# Tuning a minibinder against an HxlR-family regulator

The target, an HxlR-family transcriptional regulator from Trichococcus: MIQYQEKEFYNTKDLALSVVGGRWKIAIIWSLLHNGTLRLSEFNKILPDINQRMLIRQLRELERDLIIARTVYPVVPPKVEYHLTDIGKELAPVVQSICDWGDQYLKVITEE

The starting binder, a three-helix design of 63 residues: SKEEEMEKALEKVKELVKDFAKSNEDLDEAIERVRKAFEGYDVKEYYDDMVAYALVLIDELQQ

Structure prediction before any mutation:
């Protein structure tokens, strides 16, 4: 058993799924991999189907799990940017593999 | 001026965050109050940046 943030996980695969799983977290990570940094408004443009309440919840979870971080710039108006941490950047091949498999899977379920 | 209006909006955000810290209001309600507070200021293009900043301040107060 693995203990993290007052949760138990059966193994590291279970832990990994809890961190990157769900509808939006892979998409958010992919967006940061390809753009470097993004502001909240820029996420809404890239992912138009997520409402901002859900987006904020996903970003807070990714930050809690150390996948992304915020940088606050001392300007007016305040500028807040999100970016991948070092461990978050290591998800690049994982995200690519999921996307590649999804493309193949779509062909199977639509064409046979 | 635009700068003065921005500074007023920023001070309003700080006030709302302090009120949130003293209340049992959930985060979603706090964010909606931030958005409504800006309807009287000509800072519409910065609404999302102000929300993001409010989140930073909220997290700082809760730590």
């Amino acid at each position: 058993m693995i203990q993290y943030q007052e949760k138990e996980f059966y193994n590291t695969k279970d832990l990994a799924l809890s961190v990157v799983g769900g509808r939006w977290k892979i998409a958010i990570i992919w967006s940061l991999l390809h753009n470097g940094t993004l502001r909240l408004s820029e996420f809404n443009k890239i992912l138009p189907d997520i409402n901002q309440r859900m987006l904020i919840r996903q970003l807070r979870e990714l930050e809690r799990d150390l996948i992304i971080a915020r940088t606050v710039y001392p300007v007016v108006p305040p500028k807040v940017e999100y970016h991948l941490t070092d461990i978050g950047k290591e998800l690049a091949p994982v995200v690519q593999s999921i996307c590649d498999w999804g493309d193949q899977y779509l062909k199977v379920i639509t064409e046979e | 001026s635009k700068e003065e209006e921005m500074e007023k909006a920023l001070e309003k955000v700080k006030e709302l965050v302090k009120d949130f810290a003293k209340s049992n209001e959930d985060l979603d309600e706090a964010i909606e109050r931030v958005r409504k507070a800006f309807e009287g200021y000509d800072v519409k293009e910065y609404y999302d940046d102000m929300v993001a900043y409010a989140l930073v301040l909220i997290d700082e107060l809760q730590q």

The target's site combined nonpolar side chains (L40, I56, V72, V80), a loop bearing V76, P77 and P78, polar S41 and Q52, and the arginines R39, R53, R57, R60 and R70. Binder helix 1 met that loop, helix 2 lay against the target helix containing Q52 through R60, and helix 3 reached across the site.

Nothing was tested at the bench, so all structures and binding effects here are computed predictions. A script chose each candidate's substitutions, applying them to the best design so far. Below, residues belong to the binder unless assigned to the target.

## 1. E7→I + R35→D + A52→L

With E7→I + R35→D + A52→L, predicted recognition of the target deteriorated sharply, and the starting design was kept. R35 had hydrogen-bonded to target Q52, A52 had nestled against target L40 and V80, and E7 had made no lasting contact. The candidate could not be placed reliably on the target. Leucine may have overfilled alanine's space, or aspartate may have fallen short of target Q52.

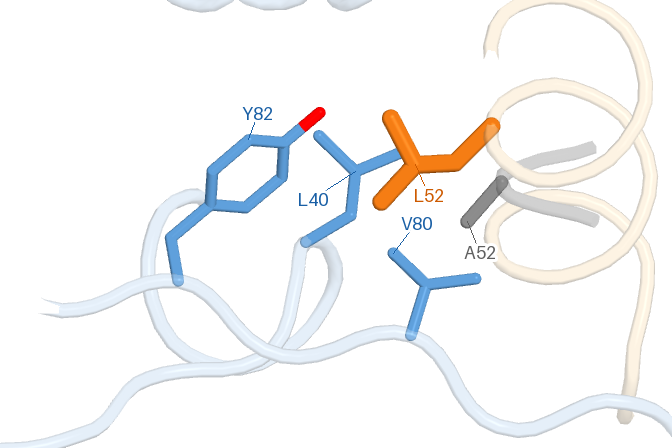
A52→L beside target L40, V80 and Y82, with the old side chain gray, the new one orange and target residues blue. Dashes in these pictures mark polar contacts in a single prediction; the discussion ignores those that don't recur across predictions.

## 2. F20→I + V56→A

The model suggested that F20→I + V56→A left affinity higher than before, and both were carried forward. V56 had touched target R70, V72 and V80, whereas alanine rested only on R70. Position 20 stayed off the interface. Elsewhere, L27 gained contact with target I56 and R57, while V51 lost target L40. A smaller side chain may have let the helices settle differently, though neither substitution was tested alone.

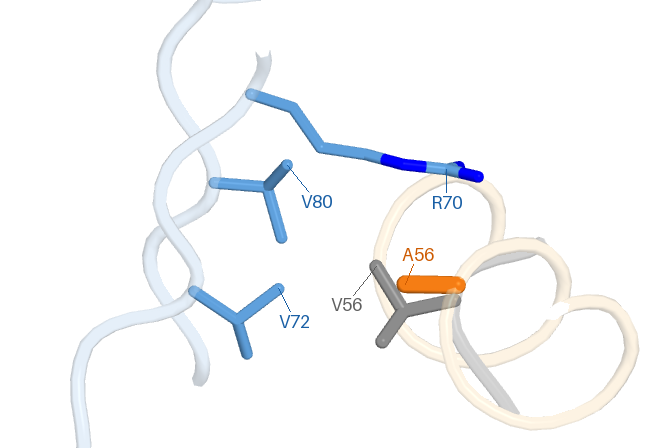
V56→A with target R70, V72 and V80.

## 3. L27→T + Y53→R

The L27→T + Y53→R variant was predicted to bind worse and was dropped. L27 had lain against target I56, R57 and R60; threonine kept only R60, adding a hydrogen bond to it. Y53 had covered target V72 and P78, but arginine retained just P78. The lost nonpolar packing probably outweighed the polar gains, which included a salt bridge from D28 to target R57.

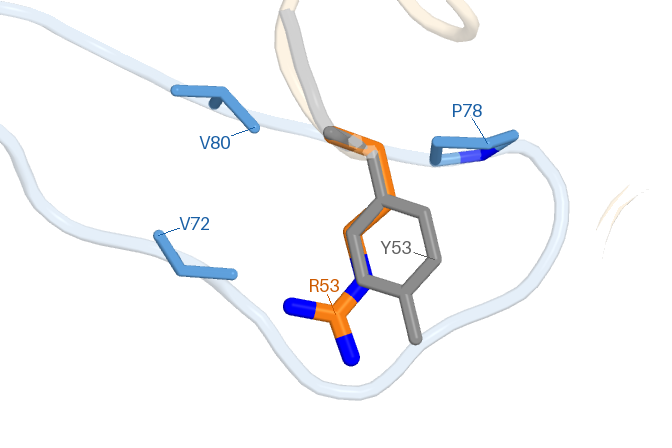
Y53→R with target V72, P78 and V80.

## 4. D49→E + D59→N

D49→E + D59→N was likely a setback, and neither was kept. In the best design so far, D49 only grazed the target, while the longer glutamate formed a salt bridge with target R39 and a hydrogen bond to target S41. Neutral asparagine, however, gave up D59's salt bridges to target R60 and R70. Losing that charge plausibly cost more than glutamate's reach returned.

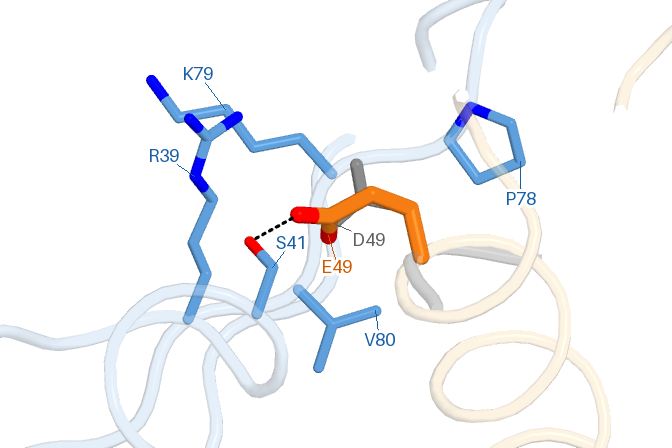
D49→E with target R39, S41, P78, K79 and V80.

## 5. V34→I + D48→A

Once V34→I + D48→A was made, modelled recognition improved, giving a new best design so far. Alanine preserved D48's packing against target L40 and S41 but shed its hydrogen bonds to target N44 and Q52. D28 gained a salt bridge to target R57, and position 34 had no steady target contact. Burying a carboxylate strips away its water, so alanine may have suited this spot better, although I34 could have helped through the fold.

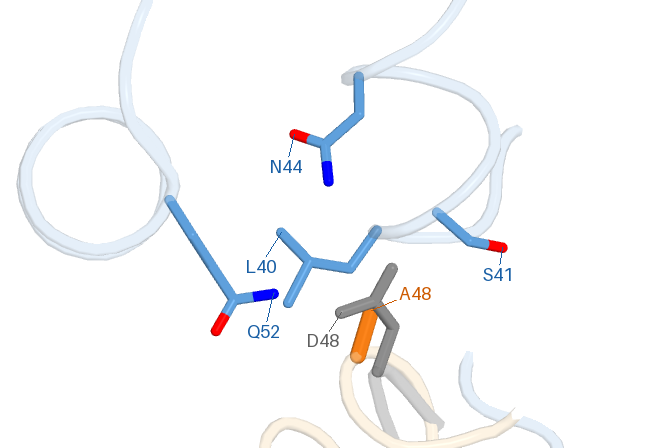
D48→A with target L40, S41, N44 and Q52.

## 6. L10→I + E39→G

According to the model, L10→I + E39→G left affinity about where it was, so the pair was not adopted. Isoleucine touched target V76 and P78 just as leucine had, consistent with their matching size and nonpolar character. Neither glutamate nor glycine at position 39 engaged the target.

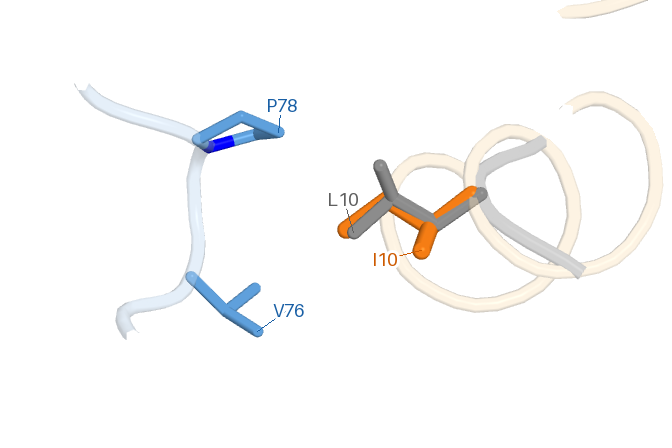
L10→I with target V76 and P78.

## 7. A52→P + L55→Q

The A52→P + L55→Q variant was expected to bind far worse and was discarded. Proline kept alanine's contact with target V80 and gained a backbone hydrogen bond to target R70, but lost target L40. L55 had leaned on target I56, which polar glutamine scarcely reached. I31 also lost its packing against target R53, as did D59 against target R70. Proline lacks the amide hydrogen that helices rely on, so distortion of helix 3 may have compounded the loss of leucine.

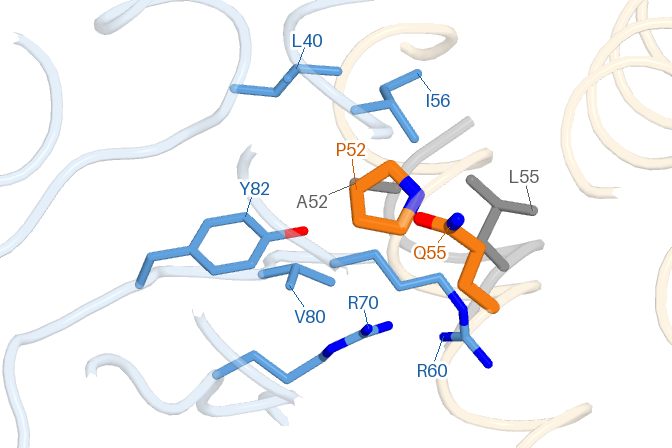
A52→P + L55→Q with target L40, I56, R60, R70, V80 and Y82.

## 8. I31→E + A56→E

I31→E + A56→E was a large predicted setback and went no further. I31 had rested against target R53 and I56, while A56 lay at the fringe of target R70 and V72. No trustworthy bound arrangement emerged for the candidate. Despite the nearby arginines, glutamate probably fitted poorly where nonpolar side chains had sat.

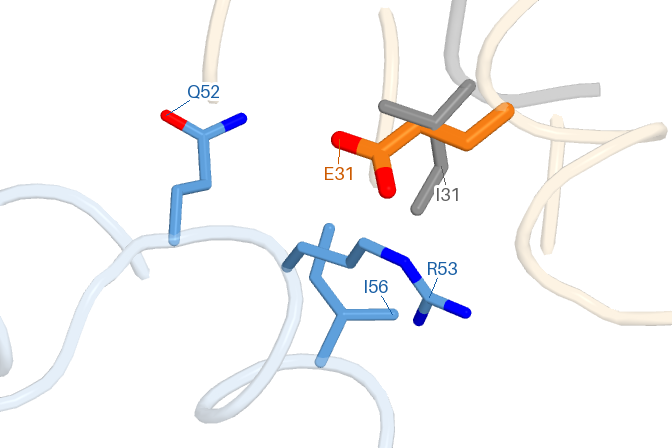
I31→E with target Q52, R53 and I56.

## 9. D49→M + Y53→F

With D49→M + Y53→F, computed recognition fell steeply, and the candidate was rejected. D49 had by now been forming a salt bridge with target R39, and Y53 had covered target V72 and P78. The new complex was too uncertain to interpret. Methionine removed a charge and phenylalanine a hydroxyl, and either loss could have mattered.

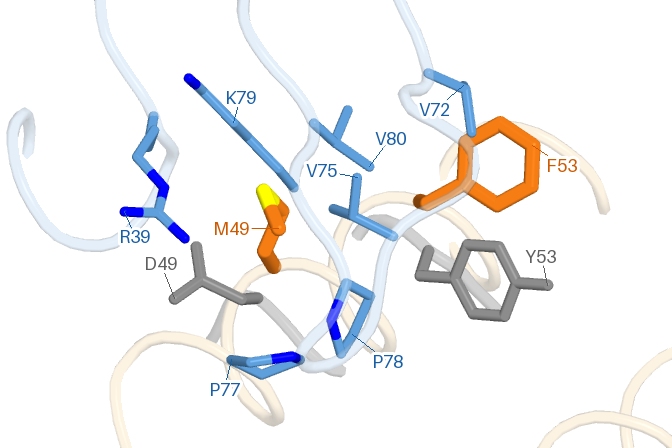
D49→M + Y53→F laid onto the earlier design's pose, with target R39, V72, P78 and their neighbours.

## 10. L10→V + L27→M

The model indicated that L10→V + L27→M left affinity roughly unchanged, and both leucines stayed. The shorter valine held target P78 but lost V76. Methionine held target I56 and R57 but lost R60, and I31 slipped from target R53. Keeping both positions nonpolar apparently preserved enough packing.

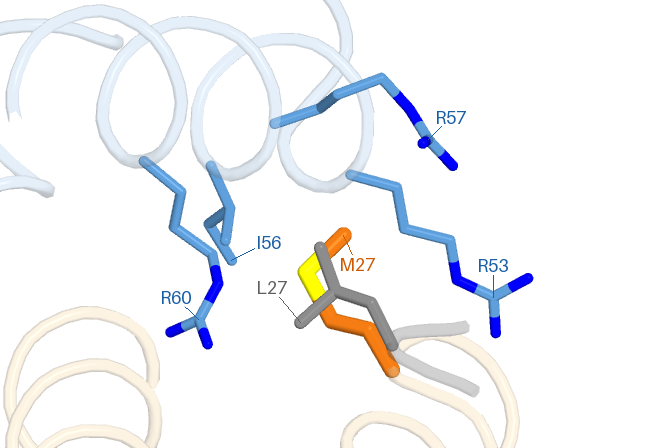
L27→M with target R53, I56, R57 and R60.

## 11. E3→R + K12→R + E32→D

The E3→R + K12→R + E32→D variant was predicted to bind better and became the best design so far. None of the replaced residues had held a steady target contact. Now R3 lay against target V76, D32 formed a salt bridge with target R53, and M6 additionally reached target P78; R12 remained uninvolved. Arginine's long stem can pack on nonpolar groups, and the shorter acid may have placed its charge better, but their contributions were not separated.

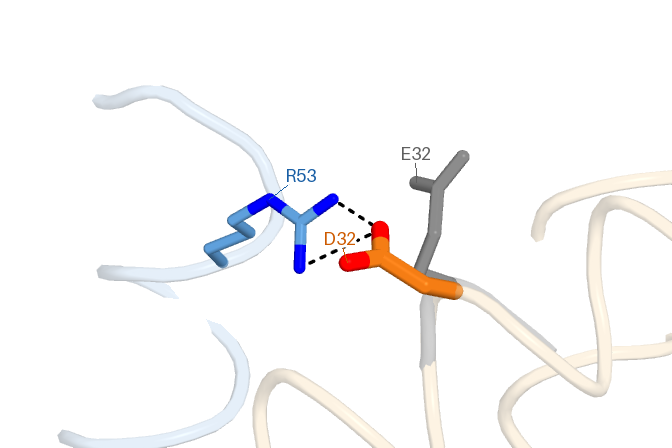
E32→D with target R53.

## 12. V13→L + R35→K

V13→L + R35→K was likely a wash and was set aside. Lysine preserved R35's hydrogen bond to target Q52 without its close approach to the like-charged target R53. Position 13 stayed out of contact, and M6 lost target P78. Any relief from repulsion seems to have been small or offset.

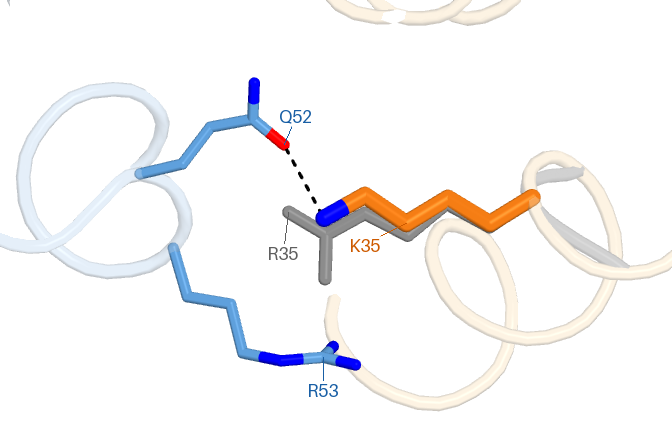
R35→K with target Q52 and R53.

## 13. L10→I + F38→L

When L10→I + F38→L was made, predicted recognition improved, and both were retained. Position 10 still touched target V76 and P78, and position 38 made no steady target contact before or after, so the contacts did not explain the gain. L10→I had brought no benefit alongside E39→G, which hints at F38→L acting within the binder, though the background design had also changed.

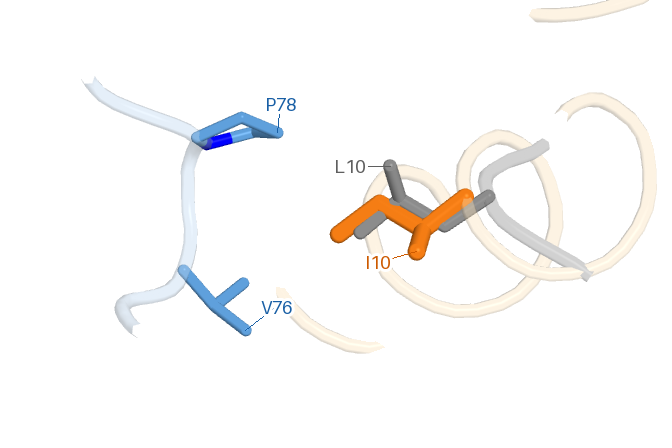
L10→I beside target V76 and P78.

## 14. V17→A + D19→E

The model suggested that V17→A + D19→E left affinity much as before, and neither was carried forward. These helix 1 positions had no lasting target contact in either form, so trimming one side chain and lengthening the other presumably left the binding face undisturbed.

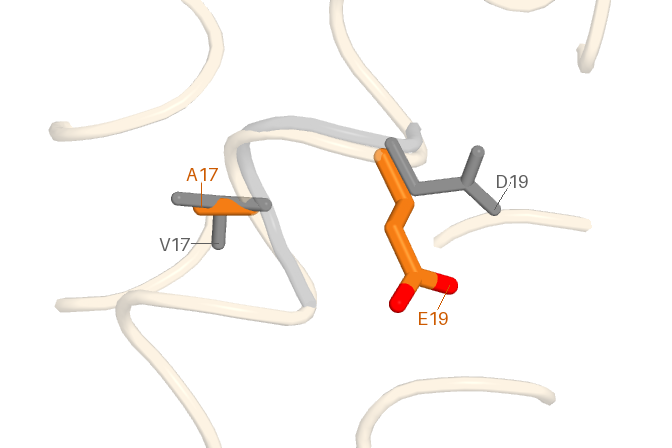
V17→A + D19→E, with no target residue near enough to draw.

## 15. R35→K + A37→V

The R35→K + A37→V variant was computed to bind about as well and was not kept. Lysine again maintained the hydrogen bond to target Q52 and avoided target R53, while position 37 remained off the interface. Together with candidate 12, this suggested that either long, basic hydrogen-bond donor could serve at position 35.

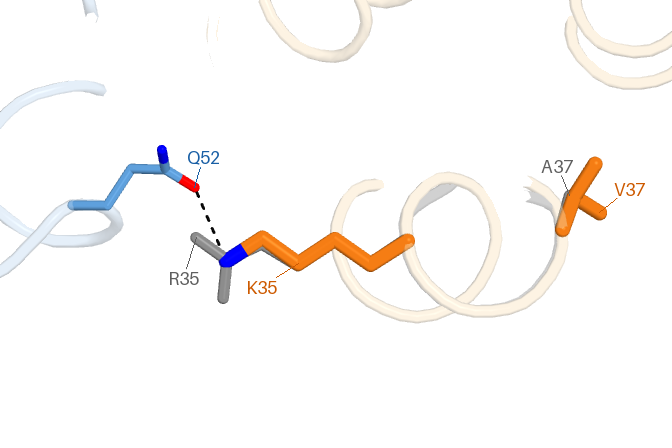
R35→K + A37→V with target Q52.

## 16. R3→M + D28→E + A52→G

R3→M + D28→E + A52→G was likely a major setback, and the best design so far stood. Methionine kept R3's contact with target V76. Glutamate preserved D28's salt bridges to target R53 and R57, trading a backbone hydrogen bond to R53 for packing. Glycine hardly met target L40 and V80, where alanine had sat, and D59 lost its packing against target R70. Removing alanine's methyl group may have left a gap and loosened helix 3, though the other substitutions could have contributed.

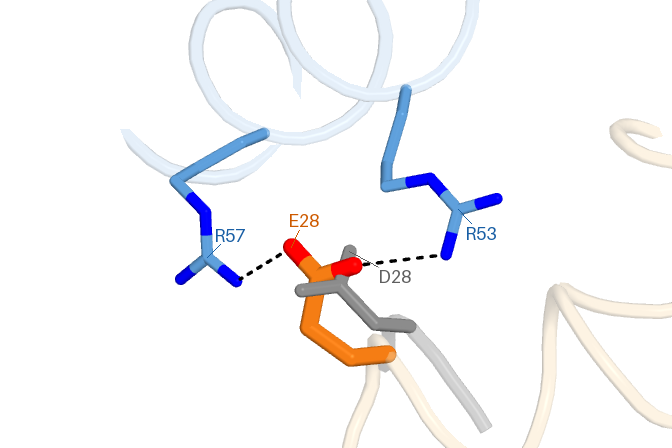
D28→E with target R53 and R57.

## The resulting design

Candidate 13 was the best overall and was predicted to bind far better than the start. It carried E3→R + L10→I + K12→R + F20→I + E32→D + V34→I + F38→L + D48→A + V56→A.

Its sequence: SKREEMEKAIERVKELVKDIAKSNEDLDEAIDRIRKALEGYDVKEYYADMVAYALALIDELQQ

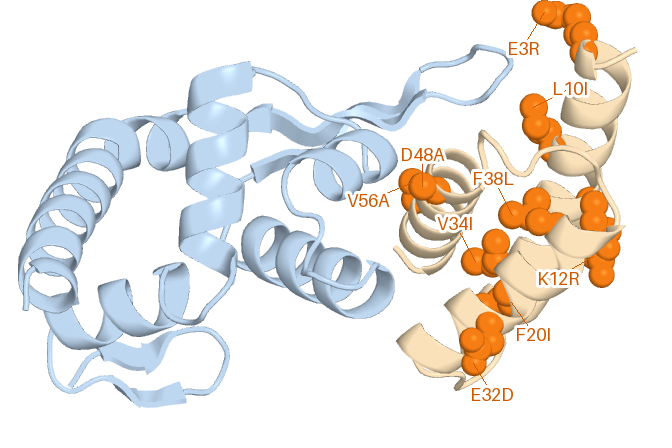
The whole final complex, with the target pale blue, the binder pale orange and side chains that differ from the start as orange spheres.

## What this target wants from a binder

Because substitutions always came in groups, these preferences are inferences. The predictions favored nonpolar packing: L27, I31 and L55 against target I56, and M6, I10, Y46, M50 and Y53 around the target's V76–P78 loop, joined by R3. Positions 10 and 27 tolerated other nonpolar side chains. Alanine was favored at 48 and 56, and especially at 52, facing target L40 and V80, where candidates carrying leucine, proline or glycine all fared far worse.

Around that packing, the predictions favored acids paired with the target's arginines: D28 with R53 and R57, D32 with R53, D49 with R39, and D59 with R60 and R70. Arginine or lysine at 35 supplied a hydrogen bond to target Q52. The predictions argued against neutralizing D49 or D59, placing acids at 31, 35 or 56, and trading the packing of L27, Y53 or L55 for more polar side chains.